# Mutating an antibody against a cold shock domain

The target is a cold shock domain-containing protein from the Terrabacteria group, possibly just one domain of it: MAAAIDDGKITKIKGSDRQTGTVLWYSSARGFGFITSQSGPDVFVHRRAIVDGSILQEGQIVDYVEVAGQKGPQADEVRVRTP

The starting antibody Fv, numbered sequentially along VH and along VL: VH: QVQLQQSGPELVRPGASVKMSCKASGYQLEIYIIHWVKQRPGQALEWIGMIFALNGRTTLNQKFRGKATLNVDKSSNTAYMQLSSLTSEDSAVYYCARANVEGTYWGQGTTLTVSS VL: DIQMTQSPASLSASVGETVTITCRASENIDDGLTWYQQKQGKSPQLLVYNAGNRNEGVPSRFSGSGSGTQFSLKINSLQPEDFGGYFCQHREEPPGTFGGGTKLEVK

The two are predicted to dock like this:
Amino acid sequence: MAAAIDDGKITKIKGSDRQTGTVLWYSSARGFGFITSQSGPDVFVHRRAIVDGSILQEGQIVDYVEVAGQKGPQADEVRVRTP
Amino acid sequence: QVQLQQSGPELVRPGASVKMSCKASGYQLEIYIIHWVKQRPGQALEWIGMIFALNGRTTLNQKFRGKATLNVDKSSNTAYMQLSSLTSEDSAVYYCARANVEGTYWGQGTTLTVSS
Amino acid sequence: DIQMTQSPASLSASVGETVTITCRASENIDDGLTWYQQKQGKSPQLLVYNAGNRNEGVPSRFSGSGSGTQFSLKINSLQPEDFGGYFCQHREEPPGTFGGGTKLEVK
Repeated sequence: MAAAIDDGKITKIKGSDRQTGTVLWYSSARGFGFITSQSGPDVFVHRRAIVDGSILQEGQIVDYVEVAGQKGPQADEVRVRTP
Repeated sequence: QVQLQQSGPELVRPGASVKMSCKASGYQLEIYIIHWVKQRPGQALEWIGMIFALNGRTTLNQKFRGKATLNVDKSSNTAYMQLSSLTSEDSAVYYCARANVEGTYWGQGTTLTVSS
Repeated sequence: DIQMTQSPASLSASVGETVTITCRASENIDDGLTWYQQKQGKSPQLLVYNAGNRNEGVPSRFSGSGSGTQFSLKINSLQPEDFGGYFCQHREEPPGTFGGGTKLEVK
């Protein structure tokens, strides 16, 4: 993961497009879980990143923007996709 | 119709390994998470682990690290579990299951008997 | 790991009676509790997910309730087909652990 800095701020890694993944698990009690996809390590998701009001559940397909986090990739702007 | 068909019963000796299968029909396995569960007679069910078929990513119960290995063969639409270094404690019925937000499909179970 | 304590382990009842089975979680799991039915020699079947939502096709005499750490499955007016095993499970985070089970037998 990499960060771009242009005025002393750490900015999100801008992927060209939104990513798609599947919720591996999500703890509503703790407010976080993990998303997995075709490639790369699993992506951490916190409740605050879920922008459509959803409570994530195992097996849901989501789209999101991957950003750099202190402990690895994180999902942001997470939305549940309905097939 | 959606089904998970598990391989037949196994009788093996201690110390051996066994590989059991879970074949999906009626849908493509690759977009689902497959869970494996152990049930010994008279005891609680134990969650072994799960595998996401599309990328092969596994999550195992720490109790089963070194015991269980999960795999998927997408071309045959089949999930596999291998159990190694078998002991009598491994004698159980093993289930595969596909879970989603609206339902759970269970295989019929594979009975494993480890006998000297 | 989150532990699930289920009670009673066995229960005798007659057709027409109402019974309640309970599960306690060792930590808060919000509504992340699932109930299964298992007939002898068969695989488990989903009854209730997210503590109170009946799975498609499950009769209304089954009802789940609870949140946090305390959960119940109530079966009103037992029918002959309701006798068998019952288990709870949480799926908040791996490992998704199960309760010890309840064997519901005809009196």

Nothing here is measured in a lab: the structures and the effects of mutations are all computed predictions.

## CDR-L3 and the heavy-chain loops

With VL R91S/P94G, predicted binding goes sharply down. In the starting design, VL P94 rests against the target's W25, and VL R91 grazes target E58. The variant has no reliable bound structure, though trimming both side chains and loosening CDR-L3 may explain the loss. The start remains the running best.

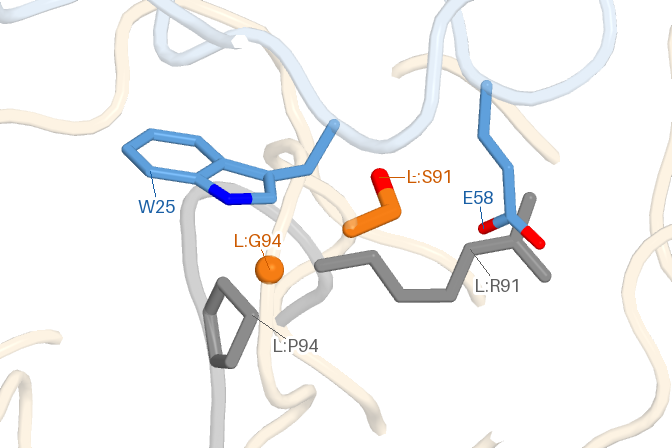
VL R91S/P94G overlaid on the earlier pose near target W25 and E58, with old side chains gray, new ones orange and target residues blue. The close-ups each come from a single predicted structure, whose polar contacts are dashed; the text goes by what most predictions agree on, which may be fewer bonds.

If VH I33Y/VL E93R is made, binding is expected to be far poorer. VH I33 in CDR-H1 nestles against target L24 and E58, while VL E93 lies on target W25 and forms a salt bridge with target R30. Added bulk or reversed charge could be responsible, but no dependable pose emerges to tell us which. Both mutations are dropped.

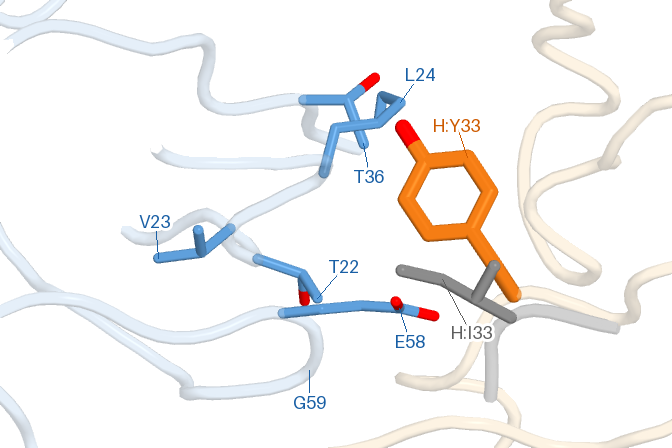
VH I33Y overlaid on the earlier pose, near target T22, L24 and E58.

VH N55K/T59L with VL E93R earns a flag for a predicted affinity gain. In CDR-H2, VH K55 keeps asparagine's hydrogen bonds to target T36 and the S37 backbone, and the longer side chain also reaches the G40 backbone. VH L59 brushes target L24 and W25, where threonine had no steady contact. VL R93 stays on target W25 but trades the salt bridge for a like charge beside R30.

Elsewhere, VH I31 and Y32 settle against target I61, and the VH I31 backbone hydrogen-bonds to target T22. VH I33 leaves target E58, and VL E92 loses its backbone-to-backbone bond with target S27. No single mutation can take the credit, and all three enter the new running best.

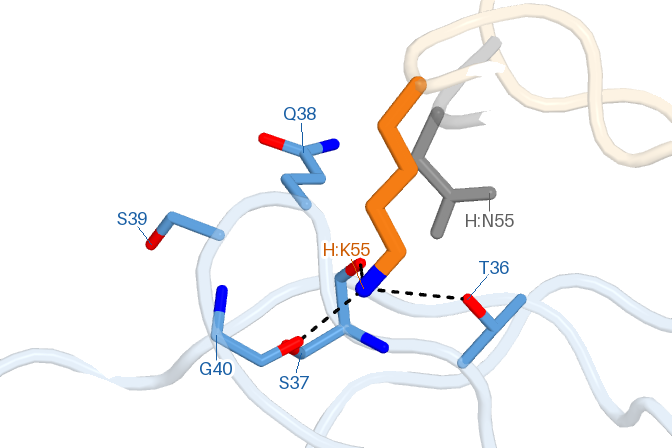
VH N55K beside target T36, S37 and G40.

What VH I33Y/R57K with VL E92Y does to predicted binding is send it far down. VH I33 now sits on target T22 and L24, VH R57 forms a salt bridge with target D42, and VL E92 hydrogen-bonds to target S27 and the backbone of S28 and A29. Tyrosine is unlikely to reproduce that polar network, but the variant cannot be placed reliably and is set aside.

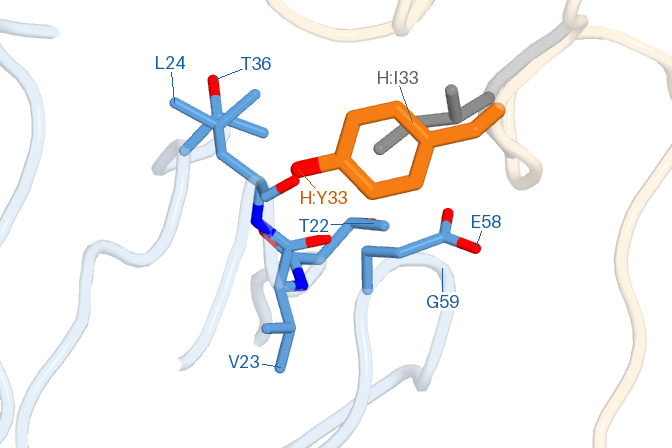
VH I33Y overlaid on the earlier pose beside target T22, L24 and T36.

Make VH I31V/K55R with VL R91L, and modelled binding is much poorer. VH I31 contacts target Q38 and I61, VH K55 bonds to the target's T36–G40 stretch, and VL R91 has by now formed a salt bridge with target E58. Leucine cannot supply that charge, although with no trustworthy pose the other mutations remain suspects. The running best stands.

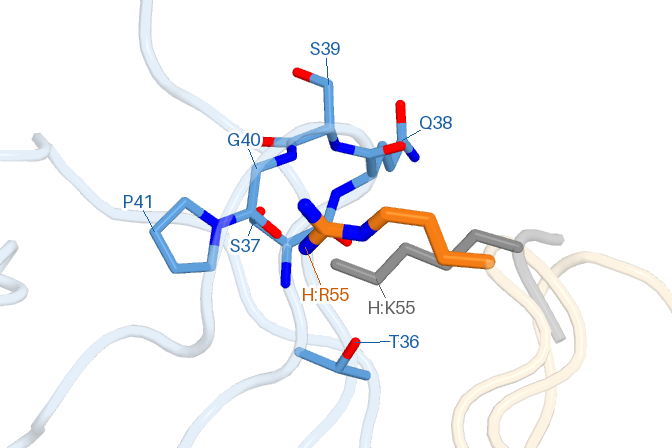
VH K55R overlaid on the earlier pose, along target T36 through P41.

## Around target T22, L24 and I61

The flag on VH I33G/E102R with VL N50D is a predicted affinity loss. Glycine gives up VH I33's contact with target T22 and L24. VH R102 in CDR-H3 loses glutamate's faint touch on target R81 and P83, and VL D50 in CDR-L2 only skims target Q57, to which asparagine had hydrogen-bonded.

VH M50 and F52 pick up target E58 and L24, respectively, but VH I31 loses its bond to target T22, VH Y32 leaves I61 and VH F52 leaves T36. The rearrangement apparently fails to compensate, and it is not kept.

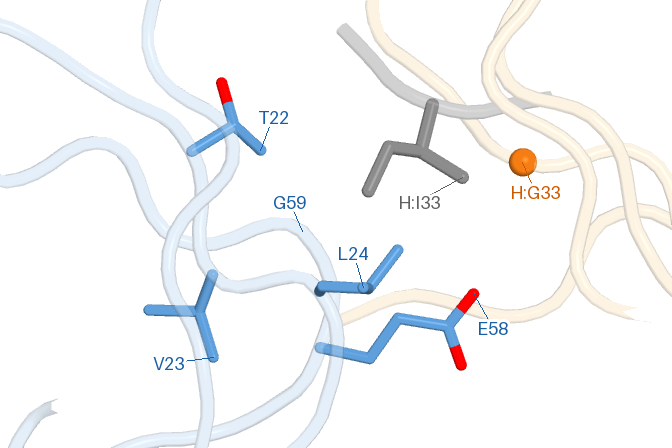
VH I33G near target T22, L24 and G59.

With VH I33Y alone, predicted binding drops steeply. No convincing complex forms, probably because the space isoleucine fills against target T22 and L24 cannot take an aromatic ring. This mutation could by itself account for both earlier losses that include it. Isoleucine stays.

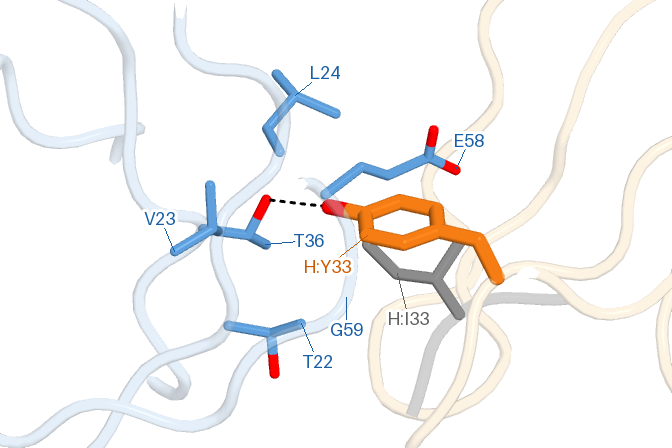
VH I33Y among target T22, V23, L24 and T36.

If VH I33M/R57L and VL P94F go in, binding is expected to be far weaker. Methionine changes the shape presented to target T22 and L24, leucine cannot form the salt bridge to target D42, and phenylalanine puts a large ring where proline meets target W25. The pose is too uncertain to separate these effects, and none of the mutations is kept.

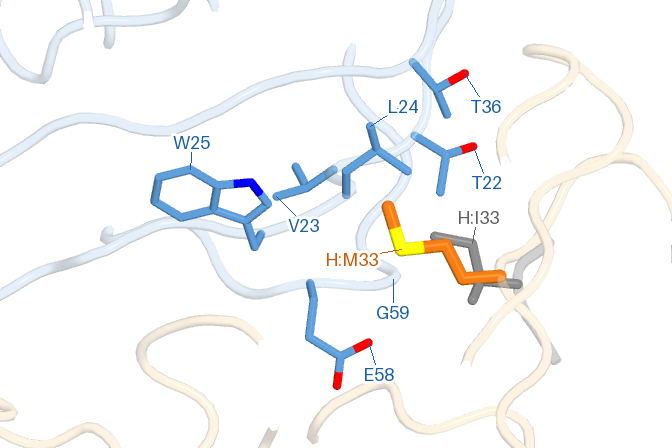
VH I33M overlaid on the earlier pose, near target T22, L24 and W25.

VH I31L/N100V gets flagged for a predicted gain in affinity. VH L31 does what isoleucine did, bonding through its backbone to target T22 and lying against Q38 and I61. VH V100 in CDR-H3 has less contact with target G59 than asparagine had. These contacts do not explain the gain, but the pair becomes part of the running best.

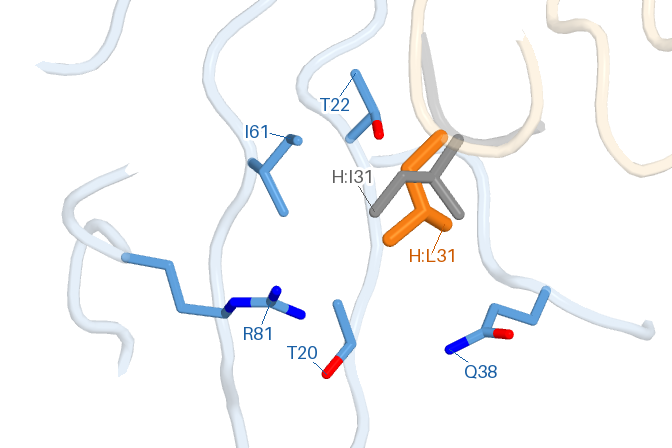
VH I31L beside target T22, Q38 and I61.

## The light chain at target W25 to A29

What happens to predicted binding with VL I29V/E92Y/P94K is that it plunges. VL I29 in CDR-L1 only grazes target A29, whereas VL E92 holds the S27–A29 segment and VL P94 sits on W25. The CDR-L3 mutations therefore seem the likelier cause, though there is no reliable structure to check. The variant is discarded.

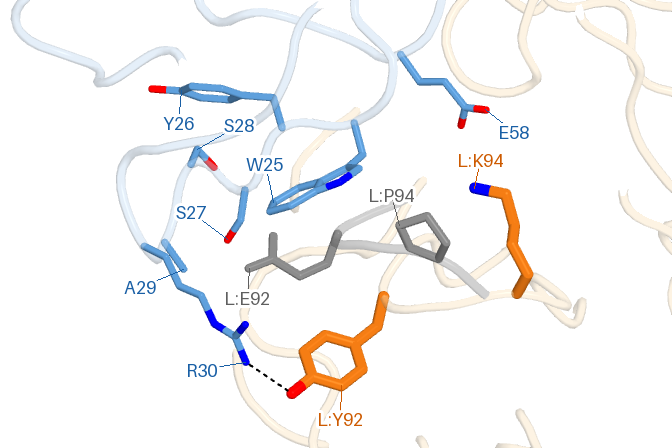
VL E92Y/P94K near target W25 and S27 through R30.

Given VL N28D/P94I, modelled binding is far poorer, with no credible pose, so the running best holds. VL N28 has only a glancing contact with target A29, which points suspicion at VL P94. Isoleucine is hydrophobic too, so the requirement beside target W25 may be proline's compact ring and restricted backbone. The added negative charge could also contribute.

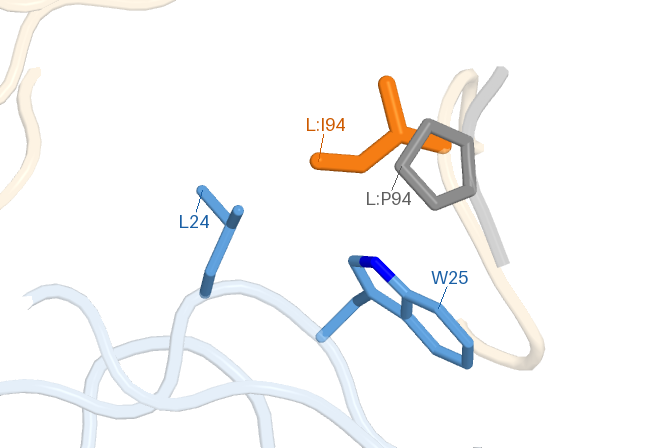
VL P94I next to target L24 and W25.

## Target E58 and the loops around it

For VH V101G, the flag is a predicted affinity gain. Valine leans on target Q57, while glycine instead makes a backbone-to-backbone hydrogen bond with target E58. Its neighbor VH E102 now lies against target Q60 and bonds to the I61 backbone, and VH I33 adds contact with target G59. Removing the side chain seems to let CDR-H3 settle closer to the target. This is the new running best.

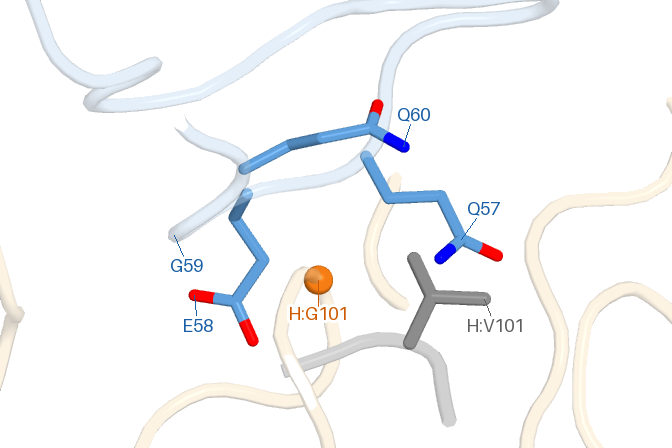
VH V101G beside target Q57, E58, G59 and Q60.

With VH R57K and VL R91S/P94G, predicted binding falls a long way, and no firm pose appears. VH R57 pairs with target D42, VL R91 now rests against target E58, and VL P94 meets W25. The two VL mutations already fared badly together, so this says little about whether lysine could serve D42. Nothing carries forward.

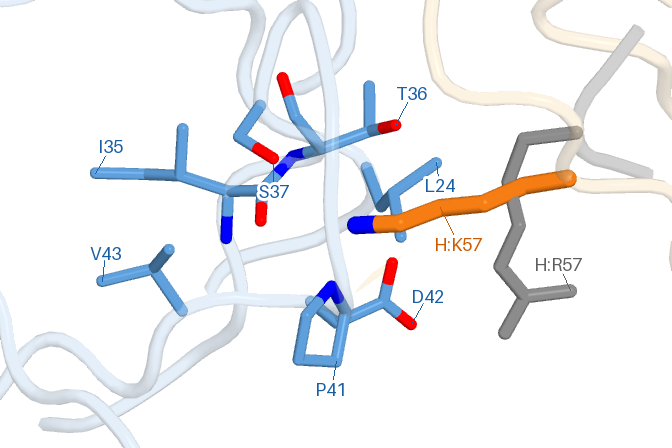
VH R57K overlaid on the earlier pose, near target T36, P41 and D42.

If VH I33Y/L54I is combined with VL G96K, binding is expected to be much worse. VH I33 fits against target T22, L24 and G59, VH L54 contacts target Q38, and VL G96 has no steady partner. The complex cannot be modelled with confidence, and the tyrosine may be enough to explain that. The running best is unchanged.

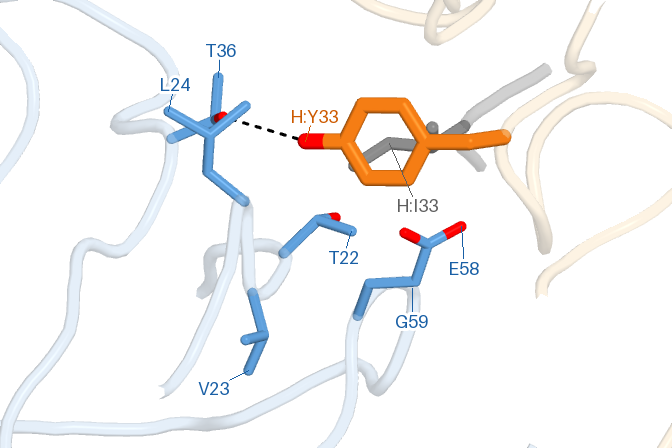
VH I33Y near target T22, L24 and G59.

VH I33Y/L54I with VL R91S draws a flag for a large predicted affinity loss. Besides the tyrosine, it moves the branch point of the side chain on target Q38 and shortens the one on target E58. With VH I33Y present and the pose unresolved, neither change can be judged separately. All are dropped.

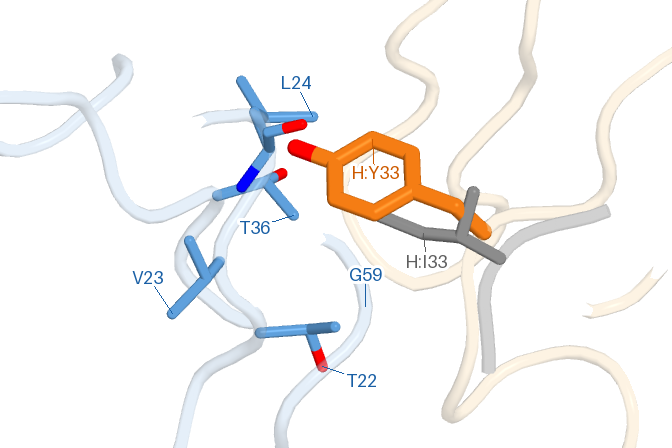
VH I33Y overlaid on the earlier pose by target T22, T36 and G59.

## CDR-L1, CDR-L3 and their neighbors

Under VL D30G, predicted binding stays about where it is. Aspartate lies against target S28 and A29, and glycine hardly reaches them. VL D31 gains a backbone hydrogen bond with target S28, which may offset the difference. The running best keeps its aspartate.

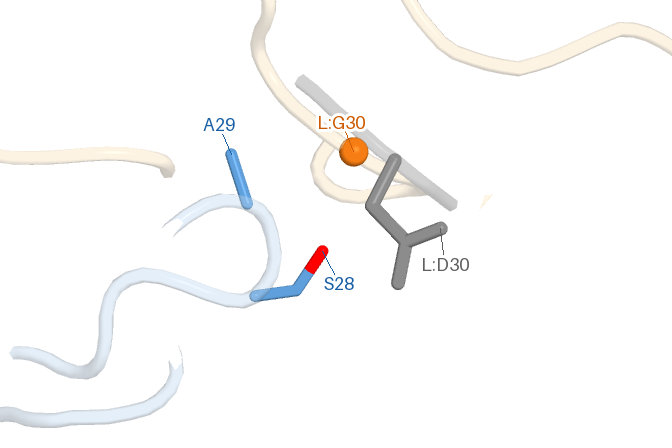
VL D30G beside target S28 and A29.

Should VH I33Y/T58V and VL P94G be made, binding is predicted to be far poorer. VH T58 has no lasting target contact, but the other mutations disturb the fit against target T22, L24 and G59 and remove the proline on W25. No reliable pose results, the tyrosine again offers a sufficient explanation, and the variant is set aside.

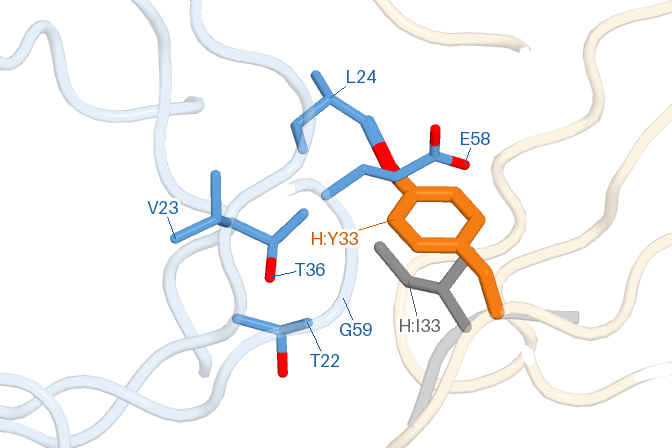
VH I33Y facing target T22, L24, E58 and G59.

The flag on VL G96K is a large predicted loss of affinity. Glycine has no steady target contact, and lysine forms a salt bridge with target E58. VH K55, VH R57 and VL N28 also gain packing against target S37, D42 and A29, respectively. However, VH G101 loses its backbone bond to target E58, VH E102 leaves Q60, and VH I33 leaves G59. Lysine appears to win its charge pair by displacing a better CDR-H3 fit, so glycine stays.

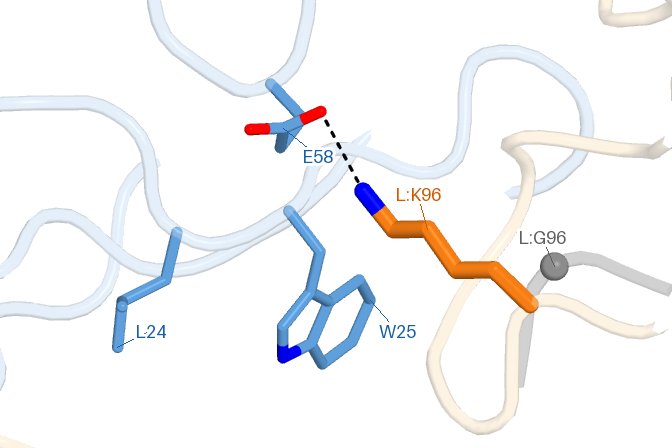
VL G96K near target L24, W25 and E58.

## What this target wants

The best design overall carries VH I31L/N55K/T59L/N100V/V101G and VL E93R. It has a confidently modelled interface and is predicted to bind far better than the start.

Its sequence: VH: QVQLQQSGPELVRPGASVKMSCKASGYQLELYIIHWVKQRPGQALEWIGMIFALKGRTLLNQKFRGKATLNVDKSSNTAYMQLSSLTSEDSAVYYCARAVGEGTYWGQGTTLTVSS VL: DIQMTQSPASLSASVGETVTITCRASENIDDGLTWYQQKQGKSPQLLVYNAGNRNEGVPSRFSGSGSGTQFSLKINSLQPEDFGGYFCQHRERPPGTFGGGTKLEVK

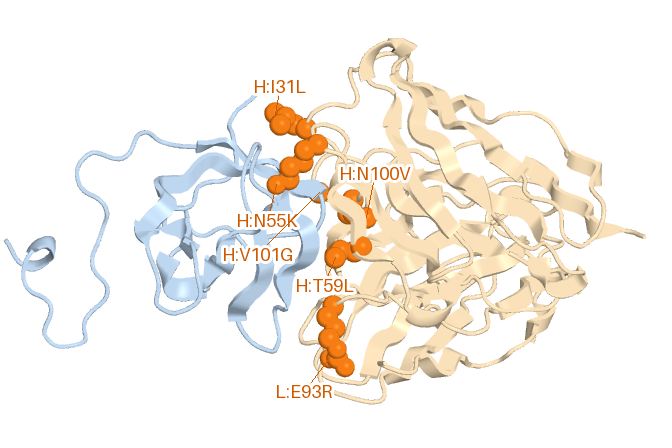
The final complex, with the target pale blue, the binder pale orange and side chains that differ from the start as orange spheres.

The predictions favor closely fitted hydrophobic side chains on the target's strands: isoleucine at VH 33 against T22 and L24, flanked by VH M50 and F52, with VH L31 and Y32 on I61. Around target E58 they favor room. Glycine at VH 101 allows a backbone bond, and glycine at VL 96 appears to leave that arrangement undisturbed, while VH H35 hydrogen-bonds to E58 and VL R91 lies against it.

At the edges, the favored design uses polar partners: VH K55 for target T36, S37 and G40, VH R57 for D42, VH E102 for the I61 backbone, VL N50 for Q57, and VL E92 for S27 through A29. VL P94 stays on target W25. Support for these choices is less direct, since each was changed only alongside other mutations. VL 30 tolerates losing its side chain.

The predictions argue most clearly against tyrosine at VH 33 and lysine at VL 96, and more tentatively against replacing VL R91, E92 or P94. Here they favor fit over charge pairing: the best design gives up a salt bridge to target R30, while adding one to E58 from VL 96 comes with a large predicted loss.